The target was the S1 motif domain of polyribonucleotide nucleotidyltransferase from Enterobacter sp.

Target sequence: GRIYNGKVTRIVDFGAFVAIGGGKEGLVHISQIADKRVEKVTDYLQMGQEVPVKVLEVDRQGRVRLSIK

Starting antibody Fv, numbered sequentially along each chain: VH: EVQLVQSGAEVKKPGASVKVSCKASGYTSTNPSFHWVRQAPGQGLEWIGGIDPFFRYPKYRQKFQGRVTMTADTSTSTVYMELSSLRSEDTAVYYCARLDFYPVSERYYVGLDVWGQGTLVTVSS VL: DVQVTQSPSSLSASVGDRVTITCRSSQSLEYSDGISSLSWYLHKPGKAPQLLIYEASNRYSGVPDRFSGSGSGTDFTLTISSLQPEDFATYYCMQSYESPYTFGQGTKVEIK

In silico complex, binder last:
């Protein structure tokens, strides 16, 4: 549930990878970019963009799920 | 080890619907999506669509839009594909497959690394 | 939609031969970090497809080292350095750079 100032490190079809500090990186799924249906990630995010993100979950393998919403 | 087990073969008449299940077993995956790919007789592989089961966010190839529905039941680790208004050209083997990433890795994804055994759907009059 | 085209559509080869299959994309598959979202699959009748190569050049776990992938952007190659009896199959490339994901038409590798 913590909020971090993240930096976009990669844009893919299903979302964006975002660095959140301490060598950690998470995924903002395309459904989590805005409160409406997003057709393309690049319509809202670009490489290197700094964006506040909230941690939704860290799974058993350490993968971090993030949300911009 | 992760395995995907699909429901059994189906024989359907034109105009009917079919719902194929794909149950994931083994270690809980990180942030996978599940994709459906089919192969009609004498044809290559065709991507139908995929779903992120955590967000329940499906995406479909345009030609199936309006005829396909993909859903997920996280409590049973099962994803489903339902194809309606079946035609003879929908006769195919339908596969589910996982798209996943290495755990705690800076790597992006592995491709469709785990596949179900396939489900033959035959549409005949 | 992004289209990928394989060449050749089929080939005949003997055990021990070097085999090369190419895949050409209608647009670049390269992310800004230089990684191309192209994967290669082996498919035998009656069996599910098997992942061989991901991100253009990385061998999937358990895949023999005679399989290698190369290329970036729009042009990609799968090479089998010394063909084995179990390698007679149909090979597909797939782009996953953008939806809809698309496969090449396949390359059938047959025994000579």
């Amino acid at each position: 549930g913590r909020i971090y100032n993240g930096k976009v490190t990669r844009i893919v079809d299903f979302g964006a990878f975002v660095a959140i500090g301490g060598g950690k990186e998470g995924l903002v799924h395309i459904s989590q970019i805005a409160d409406k249906r997003v057709e393309k990630v690049t319509d809202y995010l670009q490489m290197g963009q700094e964006v506040p993100v909230k941690v939704l979950e860290v799974d058993r393998q350490g993968r971090v799920r993030l949300s911009i919403k | 080890e992760v395995q995907l087990v699909q429901s059994g073969a189906e024989v359907k008449k034109p105009g009917a619907s079919v719902k194929v299940s794909c149950k994931a077993s083994g270690y809980t995956s990180t942030n996978p999506s599940f994709h459906w790919v089919r192969q009609a007789p004498g044809q290559g592989l065709e991507w139908i669509g995929g779903i992120d089961p955590f967000f329940r966010y499906p995406k479909y190839r345009q030609k199936f839009q309006g005829r396909v529905t993909m859903t997920a039941d996280t409590s049973t680790s099962t994803v489903y594909m339902e194809l309606s208004s079946l035609r003879s050209e929908d006769t195919a083997v339908y596969y589910c497959a996982r798209l996943d990433f290495y755990p705690v890795s800076e790597r992006y994804y592995v491709g469709l690394d785990v596949w179900g055994q396939g489900t033959l759907v035959t549409v005949s009059s | 939609d992004v289209q990928v085209t394989q060449s050749p559509s089929s080939l005949s080869a003997s055990v021990g031969d070097r085999v090369t299959i190419t895949c050409r994309s209608s647009q670049s598959l390269e992310y800004s970090d230089g990684i191309s979202s192209l994967s290669w699959y082996l498919h035998k009748p009656g069996k599910a497809p098997q992942l061989l190569i991901y991100e253009a050049s990385n061998r999937y776990s358990g895949v023999p080292d005679r399989f290698s992938g190369s290329g970036s952007g729009t042009d990609f190659t799968l090479t089998i350095s010394s063909l084995q009896p179990e390698d007679f199959a149909t090979y597909y490339c797939m782009q996953s750079y953008e939806s809809p994901y698309t496969f090449g038409q396949g390359t059938k590798v047959e025994i000579k």

Binding was never measured, and every structure and outcome described here was a computational prediction.

Once VH P58T was made, the predicted interaction with the target was slightly strengthened, and the variant became the parent, the design on which the next step was built. The CDR-H2 proline had made no steady contact, whereas threonine formed a backbone hydrogen bond to target R37, against which VH Y57 now also packed. Removing the proline ring probably freed the backbone to meet the arginine.

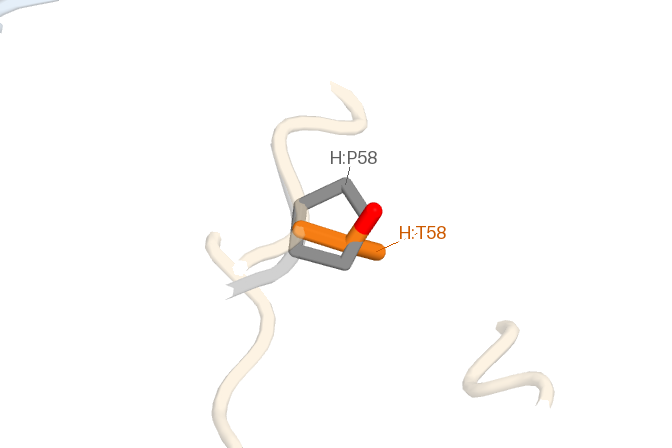
VH P58T, with the old side chain in gray and the new in orange; target residues, blue in close-ups, are too distant to be drawn here. These views use one predicted model apiece and draw its polar contacts as dashes; some don't hold up in repeat predictions, and the text doesn't count them.

For VH D52N + V104N, predicted affinity fell far below that of the parent. In CDR-H2, D52 had packed against and hydrogen-bonded to target H29, while V104 in CDR-H3 had no steady partner. The variant could not be placed reliably on the target. Losing the carboxylate beside the histidine was a plausible cause, although the two changes were not separated.

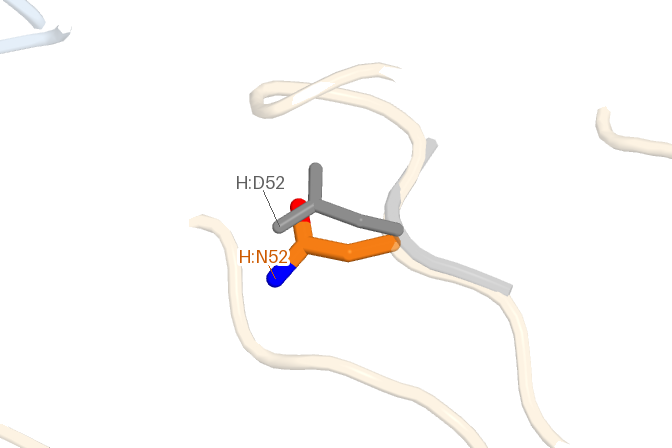
VH D52N, with the parent laid onto the new pose.

The next step, VH D100E + V104T in CDR-H3, left modelled binding about level and was not kept. Glutamate preserved the aspartate's salt bridge to target R63 despite its extra methylene, and threonine only grazed target E25. Nearby, VH N31 replaced VH T30 as the partner of target D59.

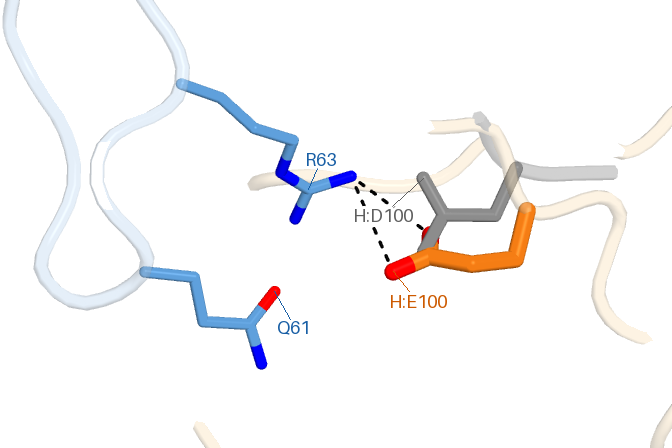
VH D100E with target Q61 and R63.

With VH F55Y in place, the computed interaction was preserved, and the parent stood. The CDR-H2 phenylalanine had lain against target H29, Q32, L56 and R65. Tyrosine kept the first two and exchanged the others for target S31, suggesting that this largely polar patch accommodated either ring.

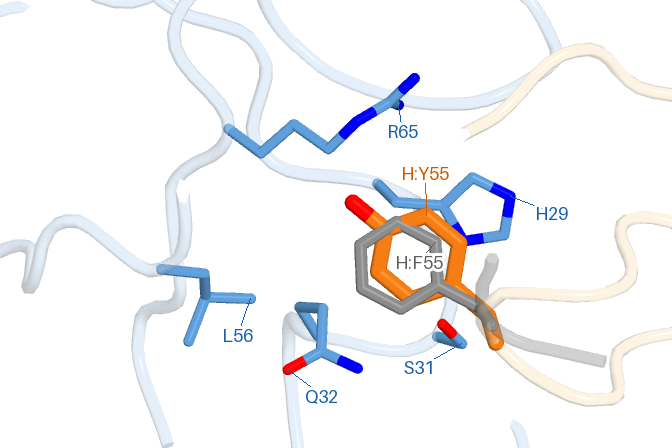
VH F55Y with target H29, S31, Q32, L56 and R65.

For VH P32E + Y57H, expected affinity was diminished relative to the parent. The CDR-H1 glutamate, replacing a proline with no steady contact, scarcely reached target R65. In CDR-H2, tyrosine had spanned target H29, I30, S31 and R37, but histidine covered only H29 and S31. The smaller ring may have been responsible, though CDR-H1 contacts also shifted.

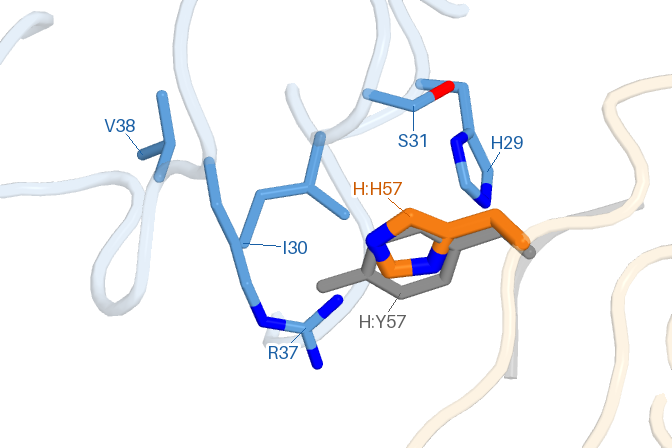
VH Y57H with target H29, I30, S31, R37 and V38.

The consequence of VH S33G + F55Y was an improvement in predicted binding, and both changes were carried forward. Neither serine nor glycine at this CDR-H1 position steadily touched the target, and tyrosine retained target H29, Q32 and R65 while losing L56. Since F55Y alone had been neutral, glycine appeared to matter, by itself or together with tyrosine. The contacts did not reveal how.

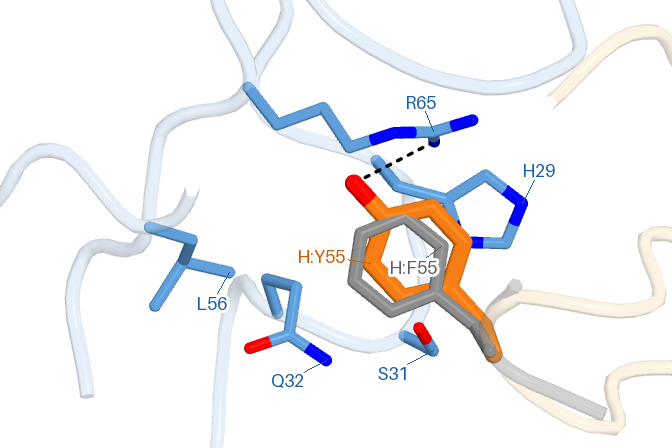
VH F55Y with target H29, S31, Q32, L56 and R65.

Once VH L99R + D100E was introduced in CDR-H3, the modelled interaction was strengthened, giving a new parent. Arginine lay against target F14 as leucine had, while glutamate lost the aspartate's salt bridge to target R63. These contacts did not explain the gain, although arginine can pack against an aromatic ring while also offering a charge.

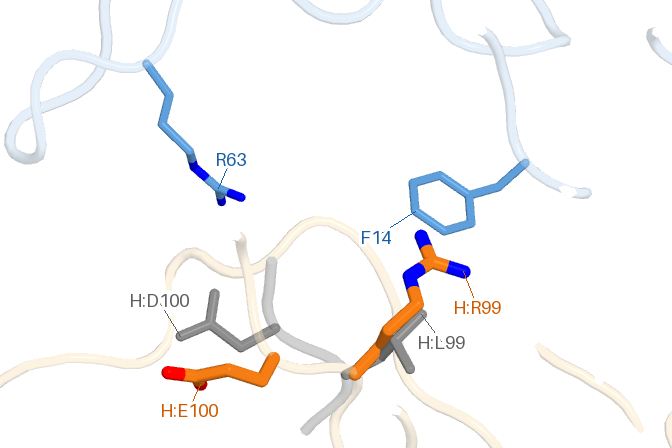
VH L99R + D100E with target F14 and R63.

For VH R99M, predicted affinity dropped sharply from that of the parent. Arginine had rested on target F14, but with methionine no dependable binding arrangement emerged. A long hydrophobic chain was apparently no substitute for the guanidinium group. Because leucine had served earlier, this dependence may have been tied to the neighbouring VH E100.

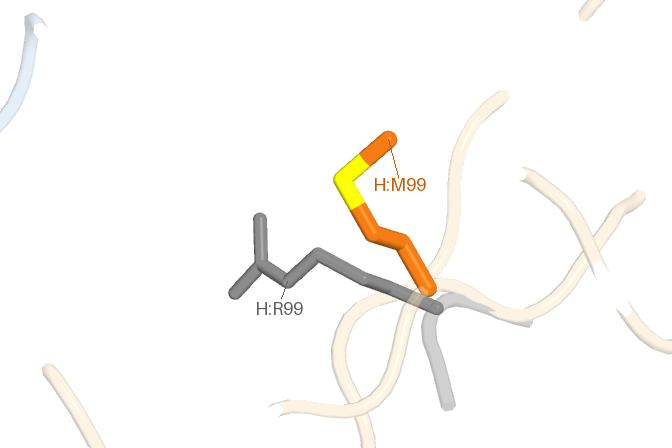
VH R99M, with the parent laid onto the new pose.

In CDR-L1, it was VL S32I + D33Q that came next: computed binding held, and the pair was not adopted. Isoleucine kept the serine's contact with target M47 and added target R10, whereas glutamine gave up the aspartate's packing on both and its salt bridge to R10. Gains here and in CDR-H1 may have offset the lost charge pair.

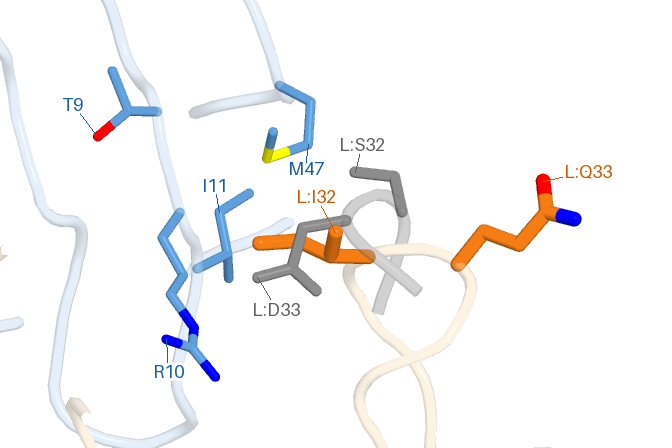
VL S32I + D33Q with target T9, R10, I11 and M47.

After VH F54Y + F101E, the predicted interaction remained much as in the parent, which was retained. In CDR-H2, tyrosine still lay along target R65 and turned packing against target E57 into a hydrogen bond. In CDR-H3, phenylalanine had only brushed target R63, and glutamate instead met target F14. Against these gains, VH D52 lost its hydrogen bond to target H29.

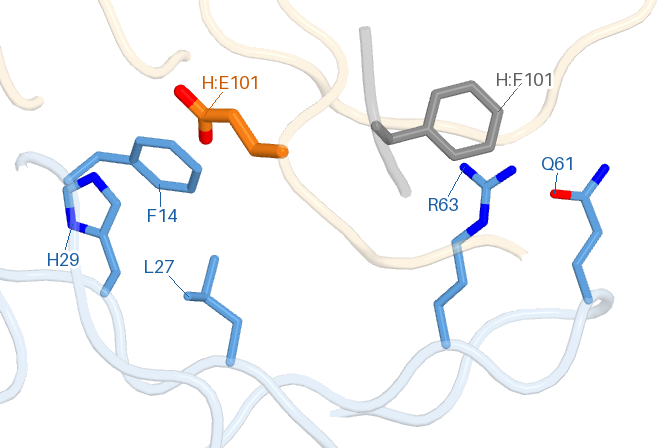
VH F101E with target F14, L27, H29, Q61 and R63.

For VH Y102Q + R107P in CDR-H3, expected affinity was about unchanged, and the parent stayed. Glutamine, like tyrosine, lightly touched target R63. Proline abolished the arginine's hydrogen bonds to target T9 and R10 and its salt bridge to target E25. New hydrogen bonds from CDR-H1 to target R60, R63 and R65 possibly compensated.

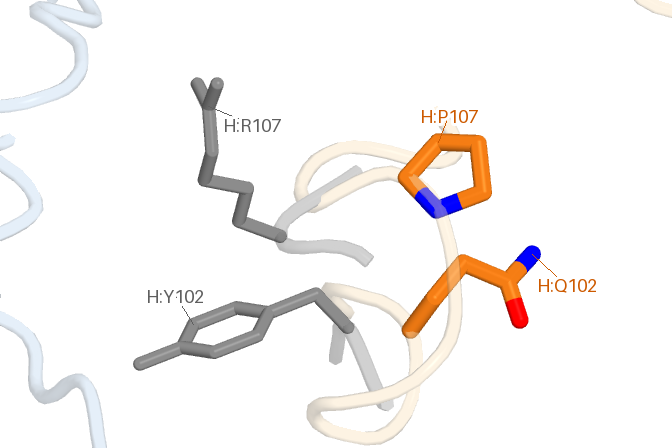
VH Y102Q + R107P, with the parent laid onto the new pose.

The effect of VH F101L was to improve modelled binding, and this variant became the parent. Leucine traded the ring's marginal contact with target R63 for packing against target F14. Further along CDR-H3, Y102 gained a hydrogen bond to the backbone of target V64, and Y109 reached target V12. Glutamate had also met F14, in a pair that brought no net benefit, so a compact nonpolar side chain probably suited this site better.

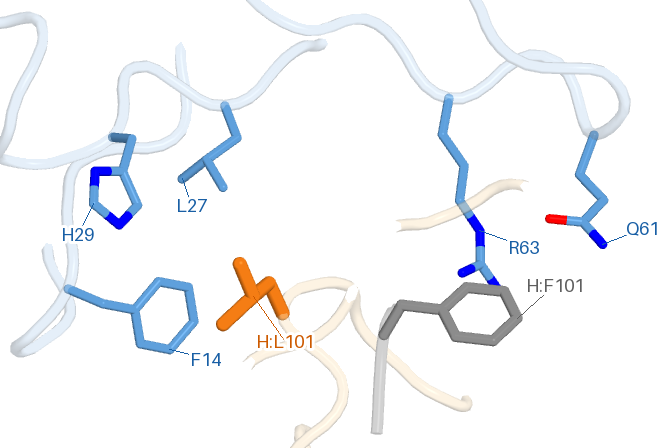
VH F101L with target F14, L27, H29, Q61 and R63.

Once VH L112I was made, the predicted interaction was preserved, and the change was set aside. Neither isomer at this CDR-H3 position made steady contact with the target. Indirect shifts seemed to cancel, with VH Y27 gaining target Q61 and VH K59 losing its salt bridge to target E39.

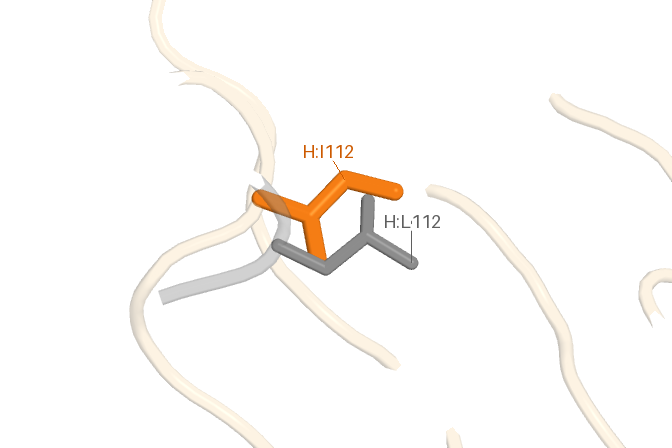
VH L112I, with no target residue near enough to be drawn.

For VH Y57Q, computed affinity was lower than the parent's. Of the tyrosine's partners, target H29, I30, S31 and R37, glutamine retained only H29, and VH K59 lost its pairing with target E39. Together with the earlier histidine variant, this suggested that the target loops here favored a large aromatic face.

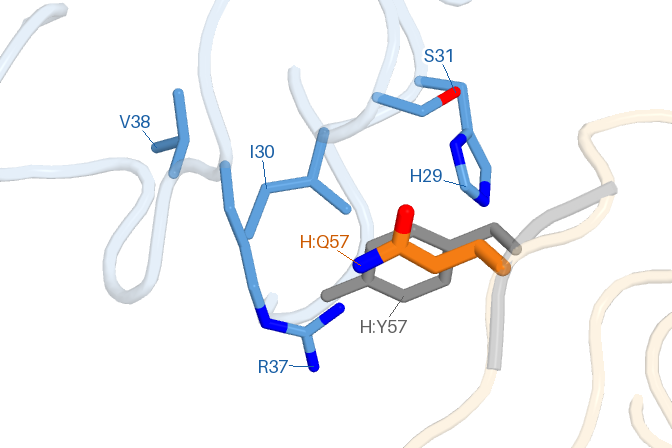
VH Y57Q with target H29, I30, S31, R37 and V38.

The reversion VH Y55F worsened predicted binding and was discarded. Phenylalanine kept the tyrosine's contacts with target H29 and Q32 and added target R65, but VH T30 lost its backbone hydrogen bond to that arginine. As the two rings had once been equivalent, the value of the hydroxyl seemed to depend on the intervening changes.

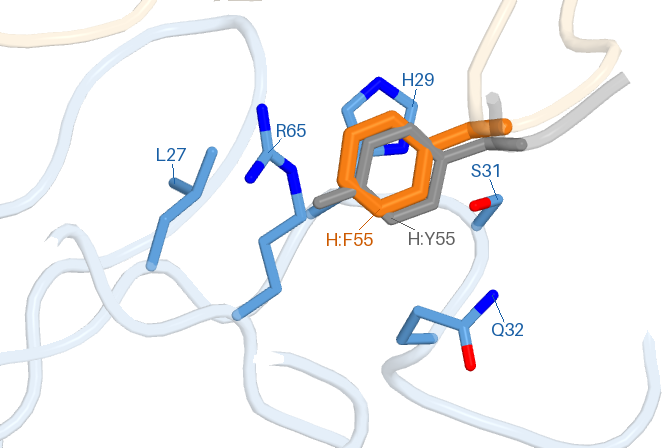
VH Y55F with target L27, H29, S31, Q32 and R65.

With VH Y108D + VL S96R in place, the modelled interaction was weaker than the parent's. The CDR-H3 aspartate lost the tyrosine's faint contact with target R10, while the CDR-L3 arginine formed a salt bridge to target D13, which serine had only skimmed. VH R99 already paired with D13 in the parent, so a second arginine may have added little. VH T30, Y102 and R107 also lost hydrogen bonds involving backbone atoms, though neither change could be blamed alone.

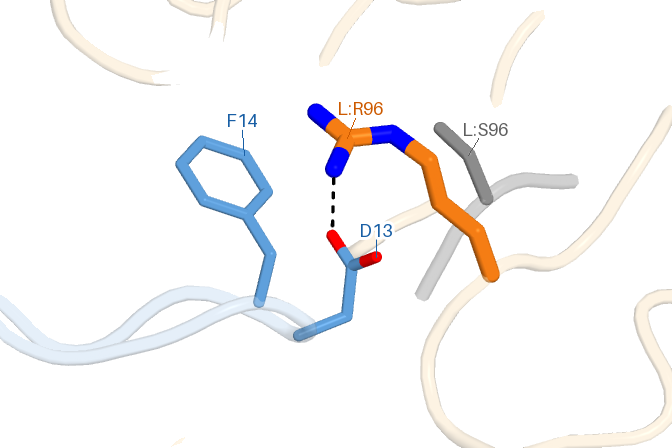
VL S96R with target D13 and F14.

The best design was therefore VH S33G + F55Y + P58T + L99R + D100E + F101L, with VL unchanged. It was predicted to bind far better than the starting design, through an interface modelled with moderate confidence.

Final sequence: VH: EVQLVQSGAEVKKPGASVKVSCKASGYTSTNPGFHWVRQAPGQGLEWIGGIDPFYRYTKYRQKFQGRVTMTADTSTSTVYMELSSLRSEDTAVYYCARRELYPVSERYYVGLDVWGQGTLVTVSS VL: DVQVTQSPSSLSASVGDRVTITCRSSQSLEYSDGISSLSWYLHKPGKAPQLLIYEASNRYSGVPDRFSGSGSGTDFTLTISSLQPEDFATYYCMQSYESPYTFGQGTKVEIK

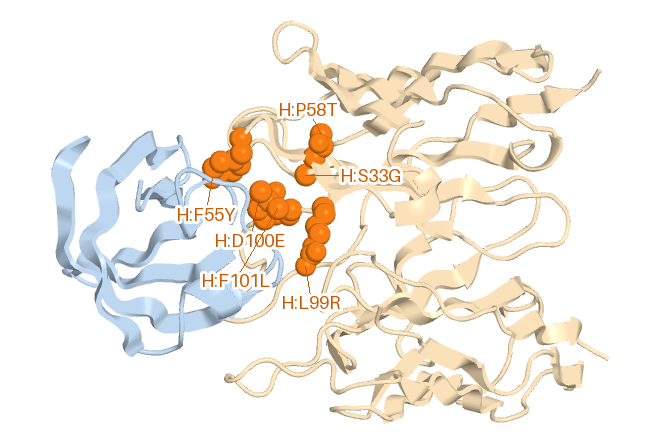
The final complex, with the target in pale blue, the binder in pale orange and side chains that differ from the start as orange spheres.

Overall, the predictions favored an aromatic CDR-H2, with VH Y55 and Y57 covering target H29 to Q32, VH F54 against target E57 and R65, VH D52 hydrogen-bonded to target H29, and threonine rather than proline at VH 58. In CDR-H3 they favored arginine at VH 99, engaging target D13 and F14, and leucine at VH 101, also against F14. VH E100 paired with target R63 in the final model, and VH Y102, P103 and Y109 surrounded target F17. Glycine at VH 33 appeared to help indirectly. VL D33 and E55 supplied acidic partners for target R10, although the former could be lost without net cost when VL S32 also changed. The predictions disfavored smaller side chains at VH 57, methionine at VH 99 and, in the final background, phenylalanine at VH 55, as well as the pairs VH D52N + V104N and VH Y108D + VL S96R.